Interviewer: A tryptophan on a strand marks this site on the small subunit of bacterial methanesulfonate monooxygenase. The target sequence is: MESPQTIEALIYKSCLILDDKDFDGYLGLCDTAFHYSVSTYNPEIRKDMIWLEHDLEGMKTLFSNLSKHNSNYYPLSRRARIYVVEKLEDGLKTKVTSALQVFRTSLDGGVTELFAMGKMIDVVQMYDEGLKFLDRNIRLEARMLGFGFHIPF

The starting design, a helical minibinder of 82 residues, is: MDEKYKEIGIKLFIKYGYAEEKEKEKYKELMSKELFEALDIVVEKGKNLPEKEKKNIVNQLLVSYFVFKNEEQFKEILDFYF

How do they meet?

Designer: The binder's fourth helix lies along the target strand carrying that tryptophan, W51, while its fifth meets the target loop around F149. Every structure and binding outcome here is computed, with nothing measured in a laboratory. Each step edits the best binder so far, the incumbent, and is judged against it.

Interviewer: Tell me plainly whether G to Y at position 17 helps or harms binding.

Designer: It harms predicted binding badly. This loop glycine's backbone hydrogen-bonds to target K47, whereas tyrosine finds no lasting partner. Binder Y18 also loses target M49 and I50, suggesting that the loop cannot keep its shape with the added bulk.

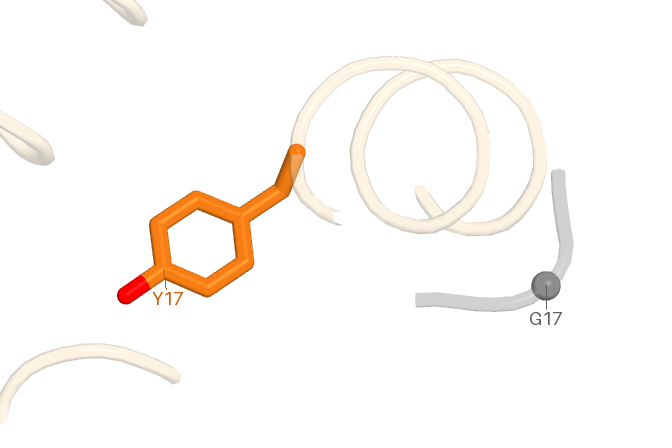
G to Y at position 17, with the old binder overlaid on the new pose, old side chain gray and new orange; target residues, otherwise blue, are too distant to draw. These views use one predicted model apiece and draw its polar contacts as dashes; the text goes by what most predictions agree on, which may be fewer bonds.

Interviewer: Which way does binding move with Q to V at position 60?

Designer: Sharply downward, in the prediction. This fourth-helix glutamine rests against target W51 and hydrogen-bonds to its backbone. Valine touches target W51 and L52 but cannot supply that bond, and nonpolar contact apparently fails to compensate.

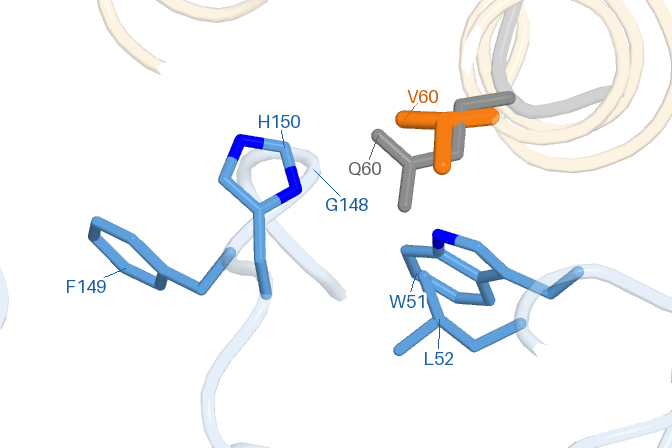
Q to V at position 60, with target W51, L52 and F149.

Interviewer: Sort E to P at position 76: stronger binder, weaker binder or no change?

Designer: Weaker, as modelled. In the fifth helix, glutamate lies against target F147 and F149. Proline keeps only F147, and binder F68 loses target M144. Lacking a backbone amide hydrogen, proline may also disturb the helix.

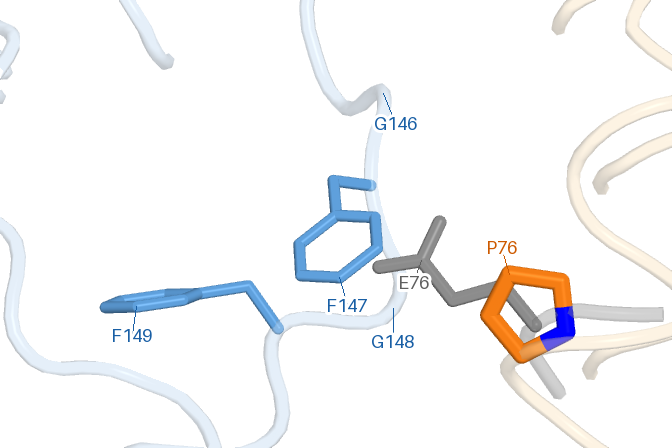
E to P at position 76, with target F147 and F149.

Interviewer: Does Y to M at position 18 help or harm?

Designer: It harms computed binding. The loop tyrosine touches target I45 and M49 and hydrogen-bonds to the I50 backbone. Methionine loses all that, merely taking over binder G17's backbone bond to target K47. Both ring and hydroxyl probably contribute.

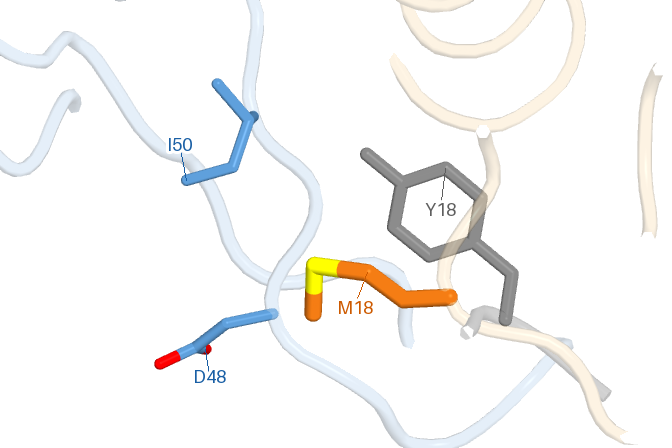
Y to M at position 18, the old binder overlaid on the new pose, with target D48 and I50.

Interviewer: What direction does F to Y at position 80 take?

Designer: No real shift is predicted. Either ring, on the fifth helix, sits against target H69 and H150, so the hydroxyl seems to add little.

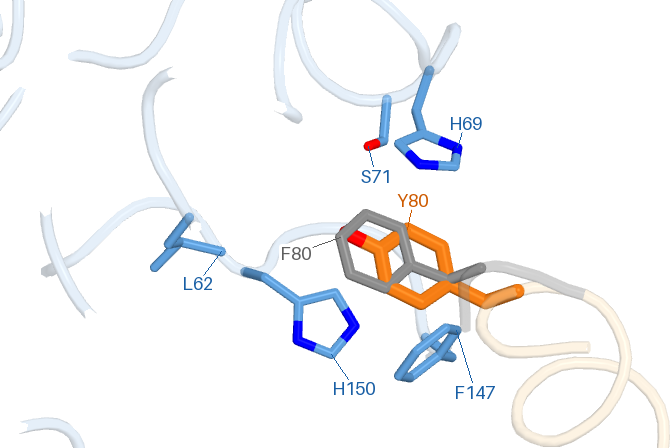
F to Y at position 80, with target H69 and H150.

Interviewer: Is N to S at position 56 stronger, weaker or unchanged?

Designer: Weaker, by prediction. From the fourth helix, asparagine contacts target L52 and hydrogen-bonds to the E53 backbone. Serine, probably too short, only grazes target W51 and L52, and the salt bridge from binder K55 to target E53 disappears too.

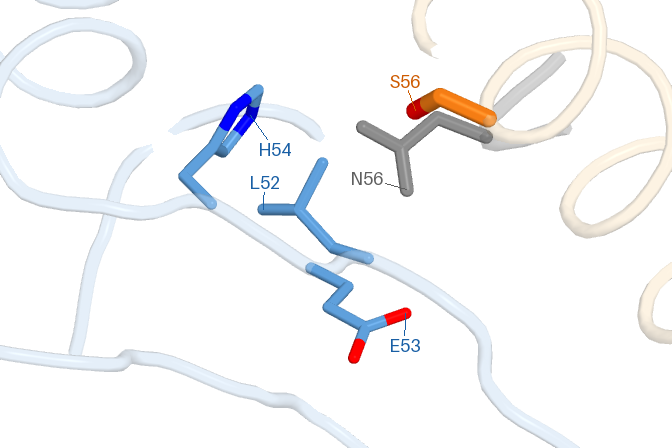
N to S at position 56, with target L52, E53 and H54.

Interviewer: Help or harm from V to A at position 63?

Designer: Considerable harm to modelled binding. This fourth-helix valine fits against target T40, M49 and W51, while alanine reaches only W51. Contacts shift elsewhere too, including loss of binder Y18's bond to target I50. Alanine likely leaves a central space underfilled.

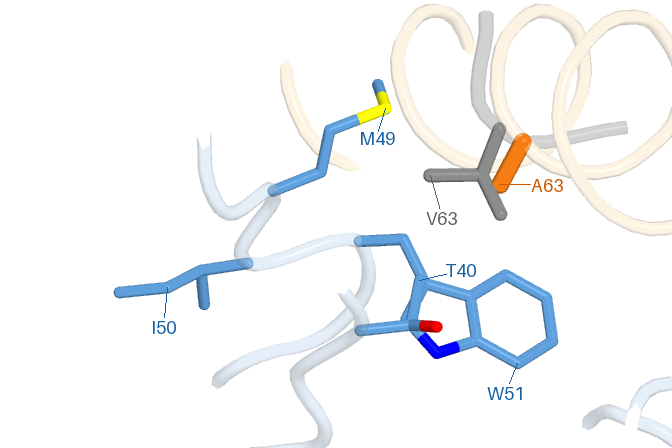
V to A at position 63, with target T40, M49 and W51.

Interviewer: Where does E to M at position 76 send binding?

Designer: Predicted binding stays about level. Methionine retains target F147 and F149 and adds G146, without evident benefit. Considering proline as well, I infer that a long, helix-compatible side chain matters more than charge. The starting design remains the incumbent.

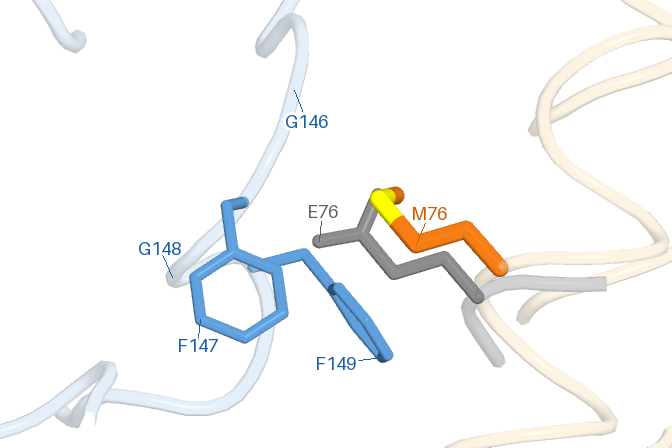
E to M at position 76, with target G146, F147 and F149.

Interviewer: How do you classify V to A at position 67?

Designer: As a stronger predicted binder, and the new incumbent. Valine, on the fourth helix, presses against target T40 and N42, whereas alanine just brushes them and R143. Binder F66 gains a backbone bond to target N42 and contact with M49, although binder G17, L62 and V63 each give up a contact. The smaller side chain may let the helix settle closer.

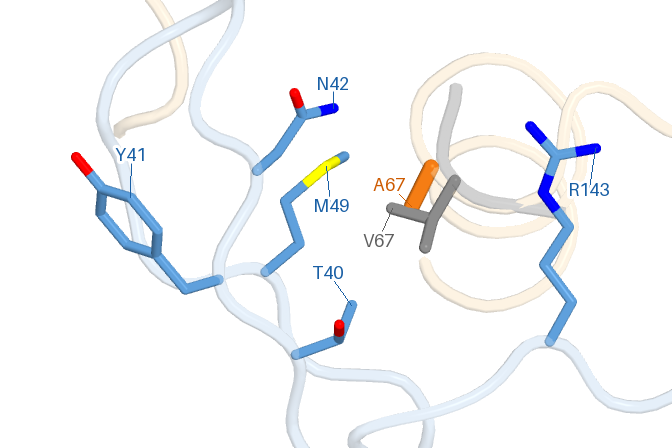
V to A at position 67, with target T40, N42 and R143.

Interviewer: On that incumbent, does V to T at position 63 help or harm?

Designer: It helps in the prediction, and carries forward alongside A67. Threonine keeps valine's contacts with target M49 and W51 and adds a hydrogen bond to the I50 backbone, while binder F68 gains target T40. It plausibly offers the branched bulk that alanine lacks, plus a hydroxyl suited to the strand.

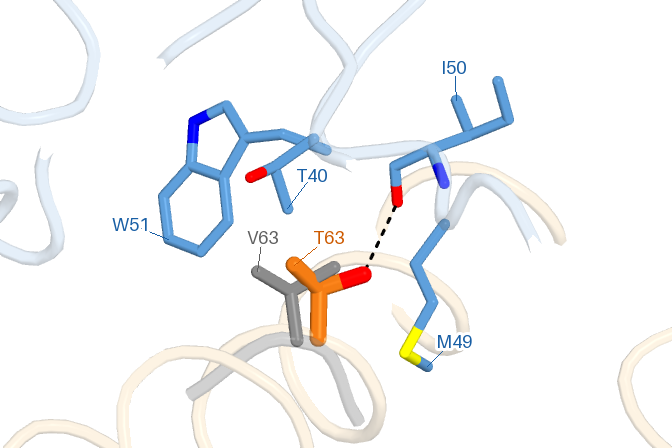
V to T at position 63, with target M49, I50 and W51.

Interviewer: Up or down for Q to K at position 73?

Designer: Neither appreciably, as computed, so glutamine stays. Both residues hydrogen-bond from the fifth helix to the backbone of target G146. Lysine exchanges contact with target F149 for G146, F147 and G148, apparently an even trade.

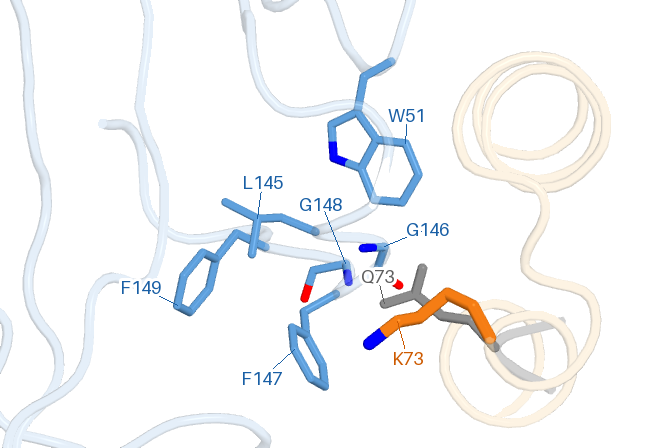
Q to K at position 73, with target G146, F147, G148 and F149.

Interviewer: Stronger, weaker or the same for N to F at position 70?

Designer: Much weaker, the prediction says. This loop asparagine only skims target L145, and phenylalanine makes no stable contact, so the contacts don't explain the drop. Perhaps the loop needs a turn that asparagine adopts more readily.

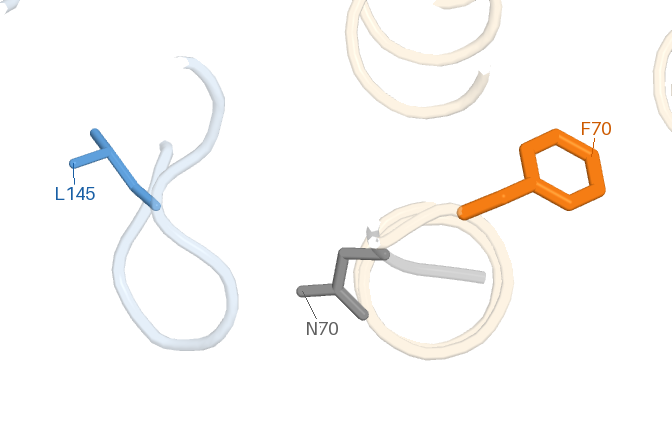
N to F at position 70, with target L145.

Interviewer: Is F to L at position 36 helpful or harmful?

Designer: Helpful to predicted binding, so it joins A67 and T63 in the incumbent. Neither residue, on the third helix, keeps contact with the target. An effect on the binder's own packing is possible, but that is a guess.

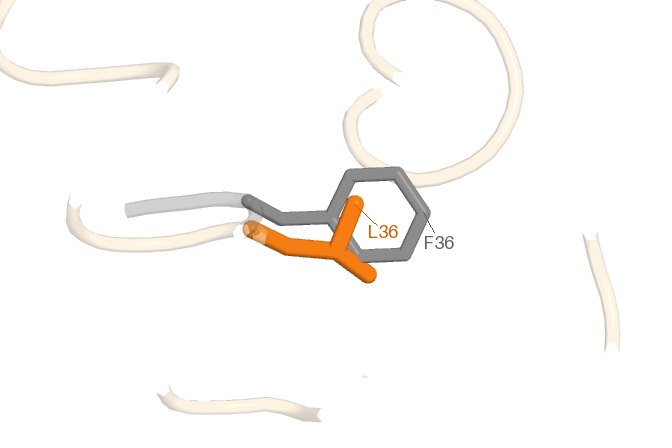
F to L at position 36, with no target residue near enough to draw.

Interviewer: Give me the direction for L to G at position 62.

Designer: Steeply downward, as modelled. Both residues have only glancing contact with target M49. Binder Y18 loses target I45, though new contacts appear elsewhere. Glycine's flexibility may destabilize the fourth helix, which presents much of the interface.

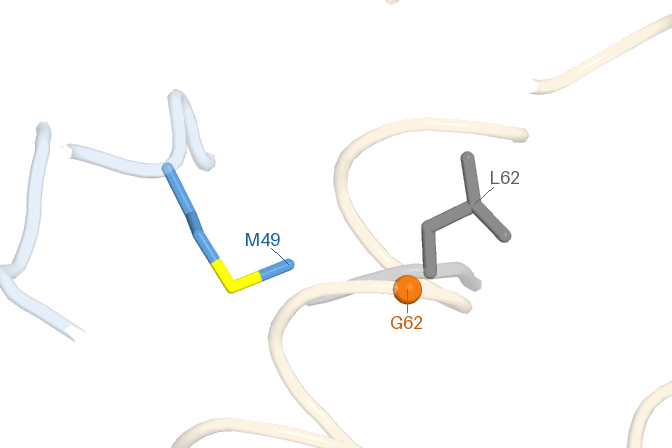
L to G at position 62, with target M49.

Interviewer: Which bin takes A to S at position 67?

Designer: No predicted change, so alanine stays. Serine replaces simple contact with target N42 by a hydrogen bond to it. Given valine's result, smallness seems to count for more than polarity here.

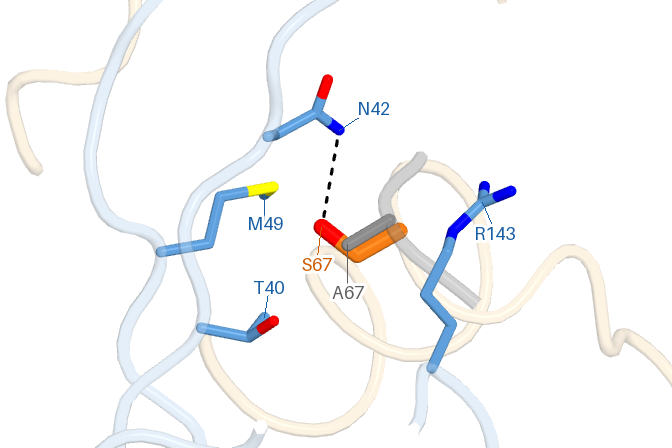
A to S at position 67, with target T40, N42 and R143.

Interviewer: Does F to H at position 80 help or harm?

Designer: Neither, really, in the prediction, and phenylalanine remains. Both rings lean on target H150. With tyrosine also tolerated, the position appears to accept varied aromatic rings.

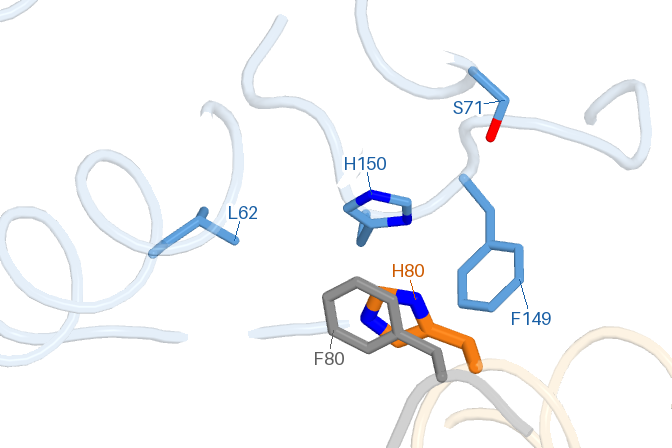
F to H at position 80, with target F149 and H150.

Interviewer: Which design comes out best?

Designer: The one combining F to L at position 36, V to T at position 63 and V to A at position 67. It is predicted to bind far better than the start, with a confidently modelled interface. Its sequence is: MDEKYKEIGIKLFIKYGYAEEKEKEKYKELMSKELLEALDIVVEKGKNLPEKEKKNIVNQLLTSYFAFKNEEQFKEILDFYF

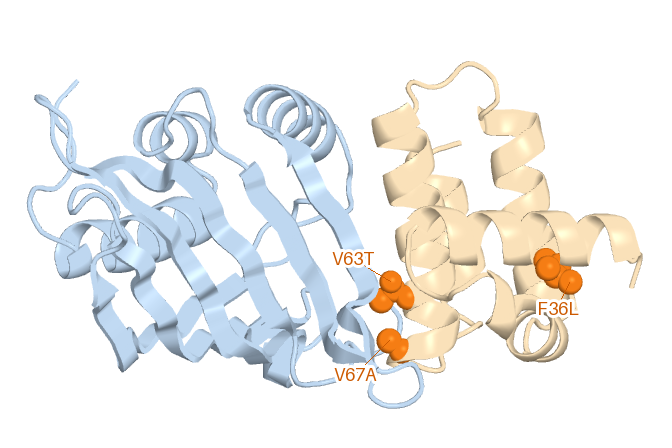
The whole final complex, target pale blue and binder pale orange, with side chains that differ from the start as orange spheres.

Interviewer: What does this target want from a binder?

Designer: The predictions favor side chains that pack along the target's strand while hydrogen-bonding to its backbone: binder Y18 and T63 to target I50, binder Q60 to target W51, and binder N56 to target E53. They prefer branched bulk with a hydroxyl at binder position 63, something small at 67 and, away from the interface, leucine at 36. Binder K52, K55 and K69 form salt bridges to target D55, E53 and E44, though no edit tests them directly.

The binder's fifth helix looks more tolerant, accepting glutamine or lysine at 73, glutamate or methionine at 76, and several rings at 80. The predictions argue against removing the strand hydrogen bonds, shrinking position 63, placing large rings at loop positions 17 and 70, or introducing helix-disfavoring residues such as glycine at 62 and proline at 76.